# Side-chain swaps in a nanobody against Ubiquitin-related modifier 1

The target, Ubiquitin-related modifier 1: MTAESADAGEKINLVVEFSGGLEMLFSDQRRHKISIPAVNKEGKPATIASLIGYLCENTMKDSRKELFILDGHLRPGILALINDADWELEGEEAYEVQSGDNILFVSTLHGG

The starting nanobody, numbered sequentially: EVQLVESGGGVVQPGGSLRLSCAASGFTSRLILMYWYRQAAGIERELIASIASNGGIKYADSVKGRFTISRDNSENTMYLQMNSLRAEDTGLYYCVKIDRDPELGGSVVEVWGQGTLVTVSS

A model of the two together, with the target as the first chain:
Amino acid sequence: MTAESADAGEKINLVVEFSGGLEMLFSDQRRHKISIPAVNKEGKPATIASLIGYLCENTMKDSRKELFILDGHLRPGILALINDADWELEGEEAYEVQSGDNILFVSTLHGG
Amino acid sequence: EVQLVESGGGVVQPGGSLRLSCAASGFTSRLILMYWYRQAAGIERELIASIASNGGIKYADSVKGRFTISRDNSENTMYLQMNSLRAEDTGLYYCVKIDRDPELGGSVVEVWGQGTLVTVSS
């Protein structure tokens, strides 16, 4: 039986941006340069779903996770763009992120 | 600075149609996303329709099949064609444009219009 290393050490370098007030969950910082593991907790390539989880656990500084994620998915009313293209055309949560990707989340839910 | 001016609002009877326009003025910017939302009295703002630079379009369930979002070839003007209007469509309609500002290193900029009033009444 061949043991495979679960710690690949590879990182994916991303730029993540927030707009529409969503940045308030993330230290009022609109643009974040982050590195995430290239392999998720299940040993599969990292995806937008992996990124969302990472953001909630490591980058979010506000306890109200429900303003970003709901029932395990991006909250309805938040638009996601992958390299300025609507994520719906790219595979949504299943899109496999790559180094150099720019991910933009825009909240259209105005909390006033 | 970029400014957005909505127009095309007015008073119509139920079943009628309106076409809203959202014109951008100012610097030419790199369009990422444009969308409409509406604000009715006492109700939270509701996303109505969005159109992304890659042509991706989304609609709220409440308007699917009745509303159509589009933009012109220059991407300076966005439209919302509203058909089969109902009383519950009454509200202020705002357009929003998400651009990248080359003078800020390509940072995302959100620009809002002032709103155009739509009233659907018998």
């Amino acid at each position: 039986m061949t043991a495979e290393s679960a710690d690949a050490g590879e990182k994916i370098n991303l730029v993540v941006e927030f707009s529409g007030g969503l940045e308030m969950l993330f230290s009022d910082q609109r643009r974040h340069k982050i590195s995430i593991p290239a392999v998720n907790k299940e040993g599969k390539p990292a995806t937008i779903a992996s990124l969302i989880g990472y953001l909630c656990e490591n980058t979010m500084k506000d306890s109200r996770k429900e303003l970003f994620i709901l029932d395990g998915h991006l909250r309805p009313g938040i638009l996601a763009l992958i390299n300025d293209a609507d994520w719906e055309l790219e595979g949504e949560e299943a899109y496999e992120v790559q180094s150099g990707d720019n991910i933009l989340f825009v909240s259209t839910l105005h909390g006033g | 600075e970029v400014q957005l001016v909505e127009s095309g609002g007015g008073v119509v009877q139920p079943g009628g149609s309106l076409r809203l326009s959202c014109a951008a003025s100012g610097f030419t910017s790199r369009l990422i996303l444009m969308y409409w939302y509406r604000q009715a009295a006492g109700i939270e703002r509701e996303l109505i329709a969005s159109i992304a630079s890659n042509g991706g379009i989304k609609y709220a369930d409440s308007v699917k099949g009745r509303f159509t979002i589009s933009r012109d070839n220059s991407e300076n003007t966005m439209y919302l064609q509203m058909n089969s209007l109902r009383a519950e469509d009454t509200g202020l309609y705002y357009c929003v444009k998400i651009d990248r500002d080359p003078e800020l290193g390509g940072s995302v900029v959100e620009v809002w219009g002032q709103g155009t009033l739509v009233t659907v009444s018998s």

All structures and binding effects here are computed, and confirming them would take experiments.

## 1. Y35V and A52T

Binder Y35 in CDR1 rests against target T108, while A52 in CDR2 grazes target D86. The Y35V/A52T design gains predicted affinity and becomes the reference.

V35 has no stable contact and T52 brushes target L81, but binder Y37 now hydrogen-bonds to the target S107 backbone and binder I98 meets target V106. Removing the bulky ring may let the surfaces settle together, though neither swap is isolated.

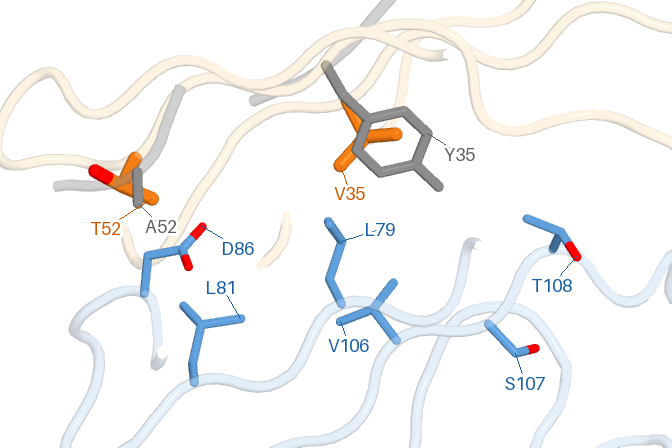
Y35V and A52T near target L81, D86, V106 and T108, with old side chains gray, new ones orange and target residues blue. Only one of the repeated predictions is pictured each time, with dashes for its possible hydrogen bonds; the discussion ignores those that don't recur across predictions.

## 2. R100V and S107N

In CDR3, R100 forms salt bridges with target E17 and D84 and hydrogen-bonds to target N102; binder S107 hydrogen-bonds to target R31. Under R100V/S107N, the predicted interaction is strongly disfavoured.

No reliable binding arrangement emerges. Losing the charge between two acids is a plausible cause.

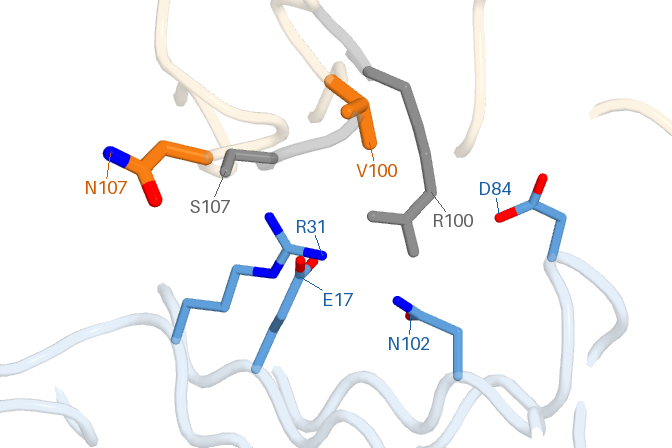
R100V and S107N with target E17, R31, D84 and N102.

## 3. I98Q and R100N

CDR3's I98 lies against target V106, while R100 bridges the two acids. With I98Q/R100N, modelled binding is greatly diminished.

The nanobody cannot be placed with confidence. Amides replace both a hydrophobic side chain and a charged one, and either loss could matter.

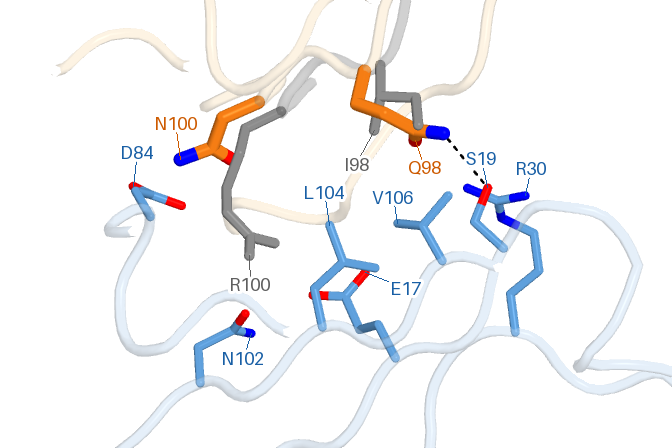
I98Q and R100N with target E17, D84 and V106.

## 4. G56S and S107R

G56 in CDR2 has no lasting contact, and binder S107 hydrogen-bonds to target R31. If the binder takes on G56S/S107R, its engagement is expected to improve, and this design becomes the reference.

S56 skims target D86 and L89. R107 lies against target R31 despite their shared positive charge. These contacts do not reveal which swap helps.

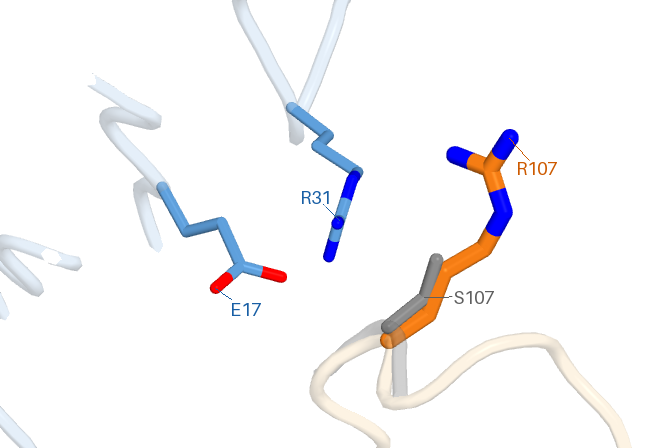
S107R with target E17 and R31.

## 5. R30N and G106N

Binder R30 in CDR1 forms a salt bridge with target D84; G106 in CDR3 grazes target E17 and R31. Carrying R30N/G106N, the binder is predicted to roughly match the reference, which stays.

N30 loses the bridge, and N106 just reaches target R31. That bridge seems dispensable, perhaps because binder R100 also pairs with D84.

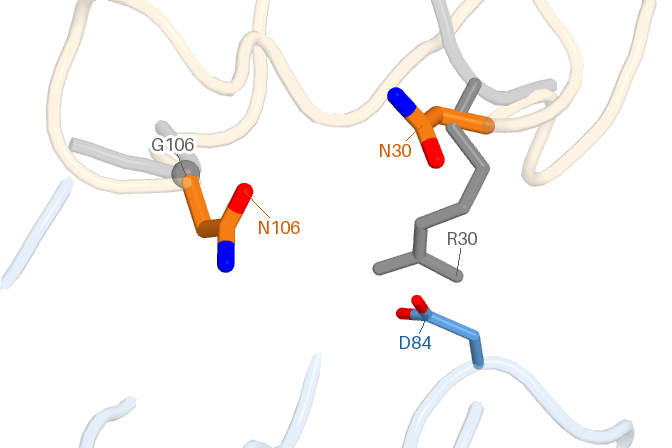
R30N and G106N with target D84.

## 6. E110R

E110 in CDR3 hydrogen-bonds to target S19 and the G20 backbone, and forms a salt bridge with target R30. If E110R is made, binding is expected to be far poorer.

No dependable complex results. Reversing the charge probably turns attraction to target R30 into repulsion and removes hydrogen-bond acceptors.

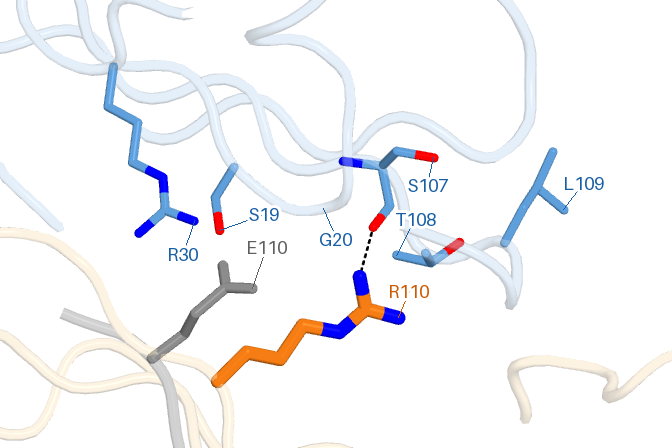
E110R with target S19, G20 and R30.

## 7. V108P and E110R

CDR3's V108 touches target E17 and L104, and its backbone hydrogen-bonds to E17; binder E110 pairs with target R30. The V108P/E110R design loses much of its predicted affinity.

Its placement is uncertain. Proline lacks a backbone NH to donate, but E110R alone suffices to explain the drop.

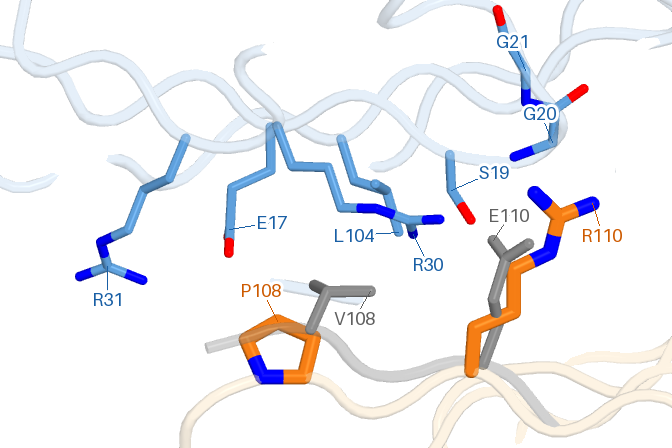
V108P and E110R laid onto the earlier design's pose, near target E17, R30 and L104.

## 8. G105I and E110L

G105 in CDR3 brushes target R31, while binder E110 engages target S19, G20 and R30. Under G105I/E110L, the computed interaction is heavily disfavoured.

Again no trustworthy pose appears. Leucine can make none of glutamate's polar side-chain bonds, so simply losing the acid may be costly, although G105I could contribute.

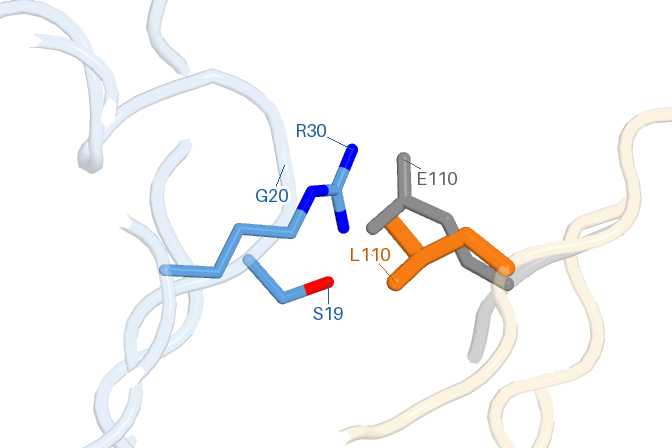
E110L laid onto the earlier design's pose, near target S19, G20 and R30.

## 9. R100K

Binder R100 spans target E17, on a strand, and D84, in a loop. With R100K, predicted binding is sharply diminished.

K100 bridges only D84. Binder I32 also leaves target L104, and binder E110 sits near the like-charged target E23. Charge alone seems insufficient: arginine's broad guanidinium group can serve two acids more readily than lysine's single amine.

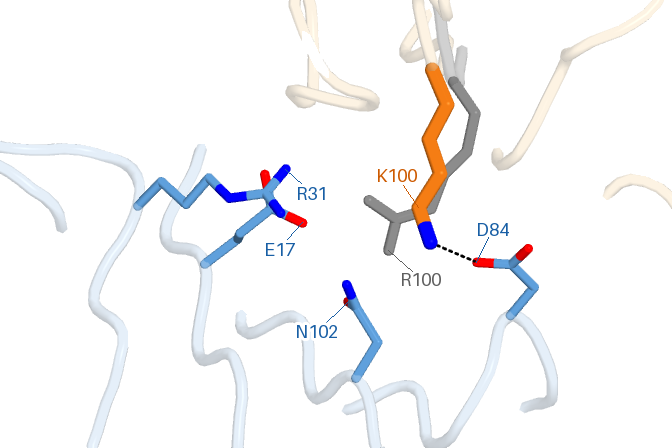
R100K with target E17, R31, D84 and N102.

## 10. R100G

Besides its salt bridges, binder R100 presses against target D84. If the binder takes on R100G, its engagement is expected to be severely impaired.

G100 holds no stable contact, and binder I32 again parts from target L104. The arginine may therefore also support neighbouring packing.

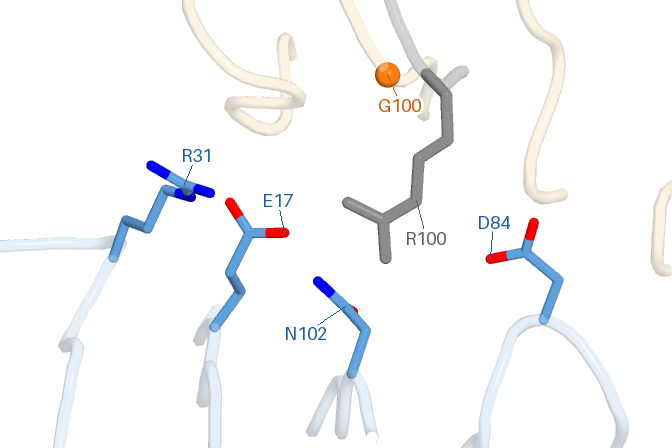
R100G with target E17, R31, D84 and N102.

## 11. V108A

Binder V108 sits against the target's strand residues E17 and L104. Carrying V108A, the binder is predicted to be stronger than the reference and replaces it.

A108 gives up that packing but keeps the backbone hydrogen bond to E17. Binder E110 loses its bond to target S19 and nears target E23. The contacts do not explain the gain; perhaps a smaller side chain lets CDR3 settle more easily.

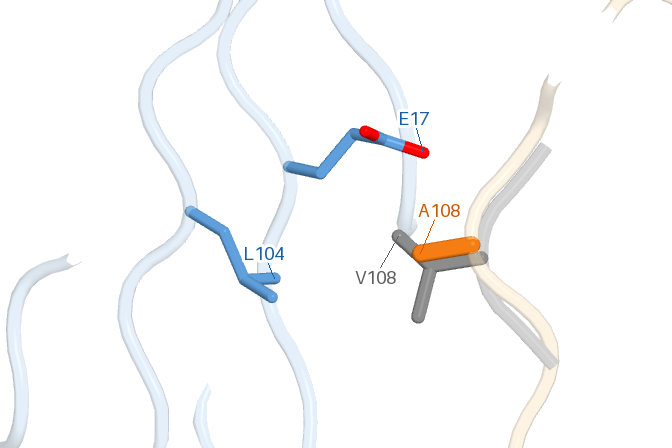
V108A with target E17 and L104.

## 12. R100N and V109I

Binder R100 engages target E17, D84 and N102, whereas V109, also in CDR3, has no persistent partner. If R100N and V109I are made, computed binding is much poorer.

N100 only hydrogen-bonds to D84, and I109 gains no contact. A short, neutral amide probably cannot replace the salt bridges.

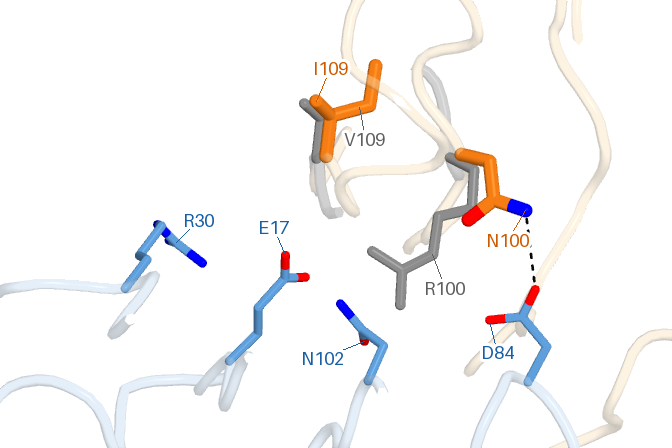
R100N and V109I with target E17, D84 and N102.

## 13. R100Y and A108V

Both binder residues meet target E17, R100 by its side chain and A108 by its backbone. The R100Y/A108V design suffers a large loss of predicted affinity.

No convincing complex forms. Earlier references accommodate V108, so suspicion falls mainly on the bulky, uncharged tyrosine.

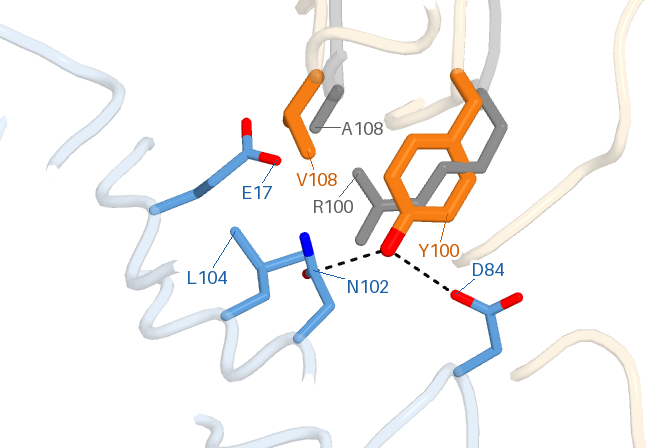
R100Y and A108V with target E17, D84 and L104.

## 14. V35Y and R107E

Binder V35 has no regular partner, and R107 leans on target R31. Under V35Y/R107E, the modelled interaction is disfavoured.

Y35 meets target V106, and E107 stays against R31. Binder Y37 loses its bond to the target S107 backbone. That bond is also absent in the starting design, suggesting that tyrosine at 35 interferes, though the swaps are not separated.

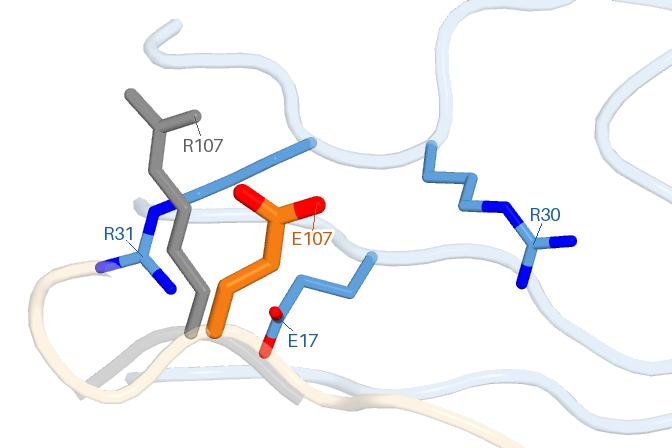
R107E with target E17, R30 and R31.

## 15. N54G and R107E

N54 in CDR2 lightly touches target L89, while binder R107 rests on target R31. With N54G/R107E, predicted binding is roughly preserved, and the reference stays.

G54 loses contact, binder S56 settles on target D86, and E107 meets R31 without a salt bridge. Glutamate seems tolerated here, pointing to V35Y as the likelier problem in design 14.

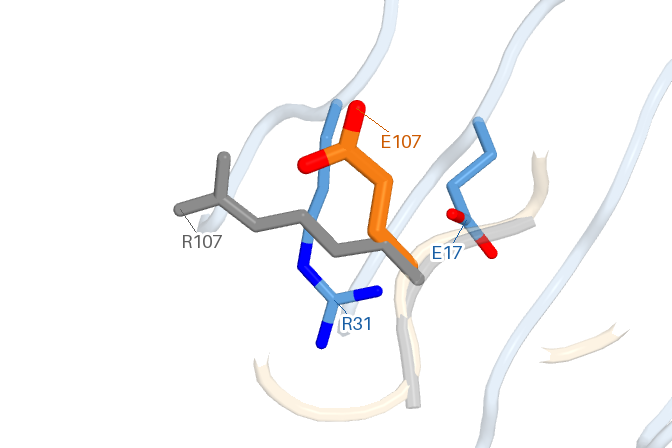
R107E with target E17 and R31.

## 16. I32V and S50R

I32 in CDR1 contacts target D84 and L104; S50 in CDR2 grazes target L79. If the binder takes on I32V/S50R, its engagement is predicted to be greatly impaired.

V32 retains only D84. R50 lies on L79 and forms a salt bridge with target D86, both interactions that binder K58 loses. The arginine may merely displace an existing partner while valine falls short of L104; either could be responsible.

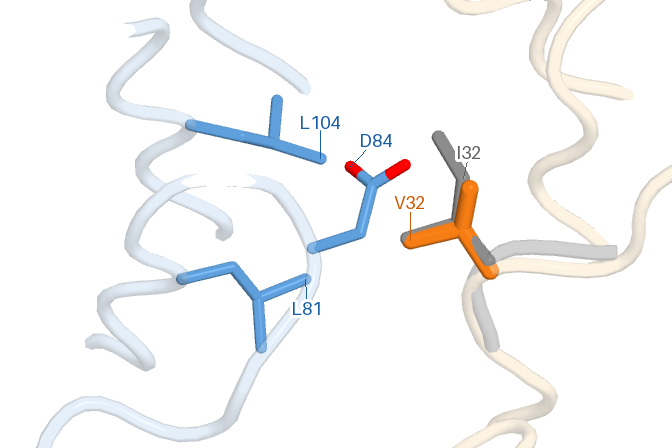
I32V with target L81, D84 and L104.

## 17. N54D

Binder N54 just reaches target L89, in a helix. Carrying N54D, the binder is expected to be about as strong as the reference, which is kept.

D54 makes the same glancing contact, so this position probably lies too far out for its charge to matter.

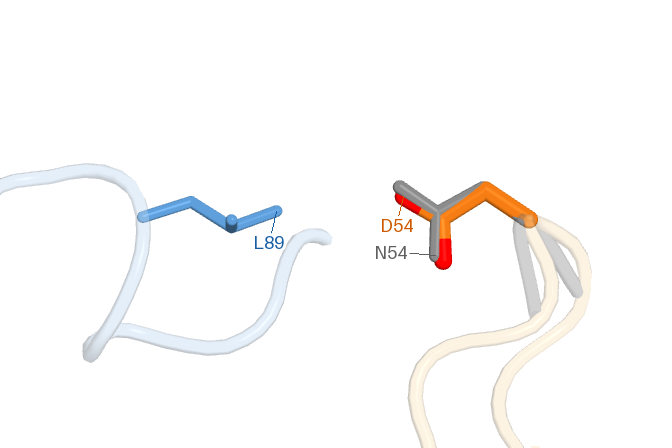
N54D with target L89.

## 18. R107S

Binder R107 lies alongside target R31. If R107S is made, predicted binding is comparable, and the reference is unchanged.

Binder S107 skims target E17 and R31, the binder G105 backbone hydrogen-bonds to R31, and binder A108 reaches target L104. These contacts may compensate, or the arginine may contribute little.

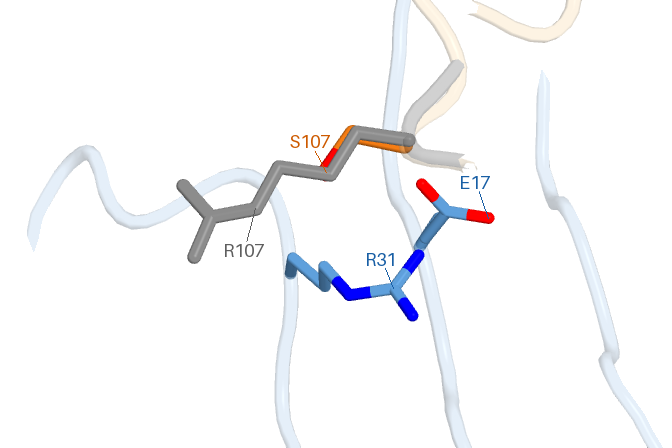
R107S with target E17 and R31.

## 19. L33I

L33 in CDR1 loosely touches target L79, L81 and L104. The L33I design keeps about the same predicted affinity and is not adopted.

I33 fits against L81, and binder E110 regains its bond to target S19, but binder R100 loses its packing on target D84. These small changes may cancel.

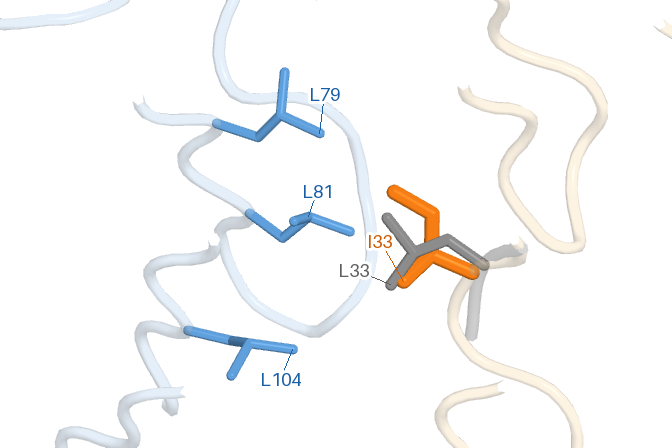
L33I with target L79, L81 and L104.

## What the target wants

The best design is number 11, which carries Y35V, A52T, G56S, S107R and V108A and is predicted to bind far better than the start, with a confidently modelled interface.

Its sequence: EVQLVESGGGVVQPGGSLRLSCAASGFTSRLILMVWYRQAAGIERELIASITSNGSIKYADSVKGRFTISRDNSENTMYLQMNSLRAEDTGLYYCVKIDRDPELGGRAVEVWGQGTLVTVSS

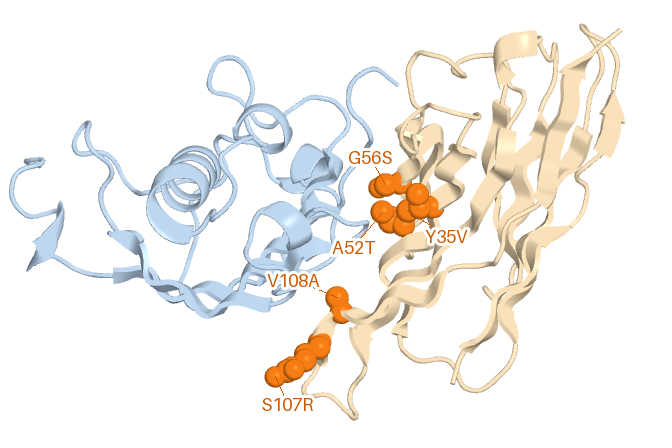
The final complex, with the target pale blue, the binder pale orange and side chains that differ from the start as orange spheres.

The predictions favour two charged anchors in CDR3: arginine at 100, joining target E17, D84 and N102, and glutamate at 110, meeting target R30 and the G20 backbone. Every design replacing either fares far worse, even with lysine at 100.

Around them, the favoured model sets hydrophobic binder I32, L47 and I98 against target L104, L79 and V106, respectively. Binder K58 pairs with target D86 and E88, and binder Y37 bonds to the target S107 backbone, though none of these residues is tested alone.

Small side chains are favoured at binder 108, where alanine keeps the backbone bond, and probably at 35. Binder 54 and 107 tolerate different charges, and 33 accepts leucine or isoleucine. The predictions argue against disturbing either anchor, or shortening binder I32 while placing an arginine at 50 that may compete with K58.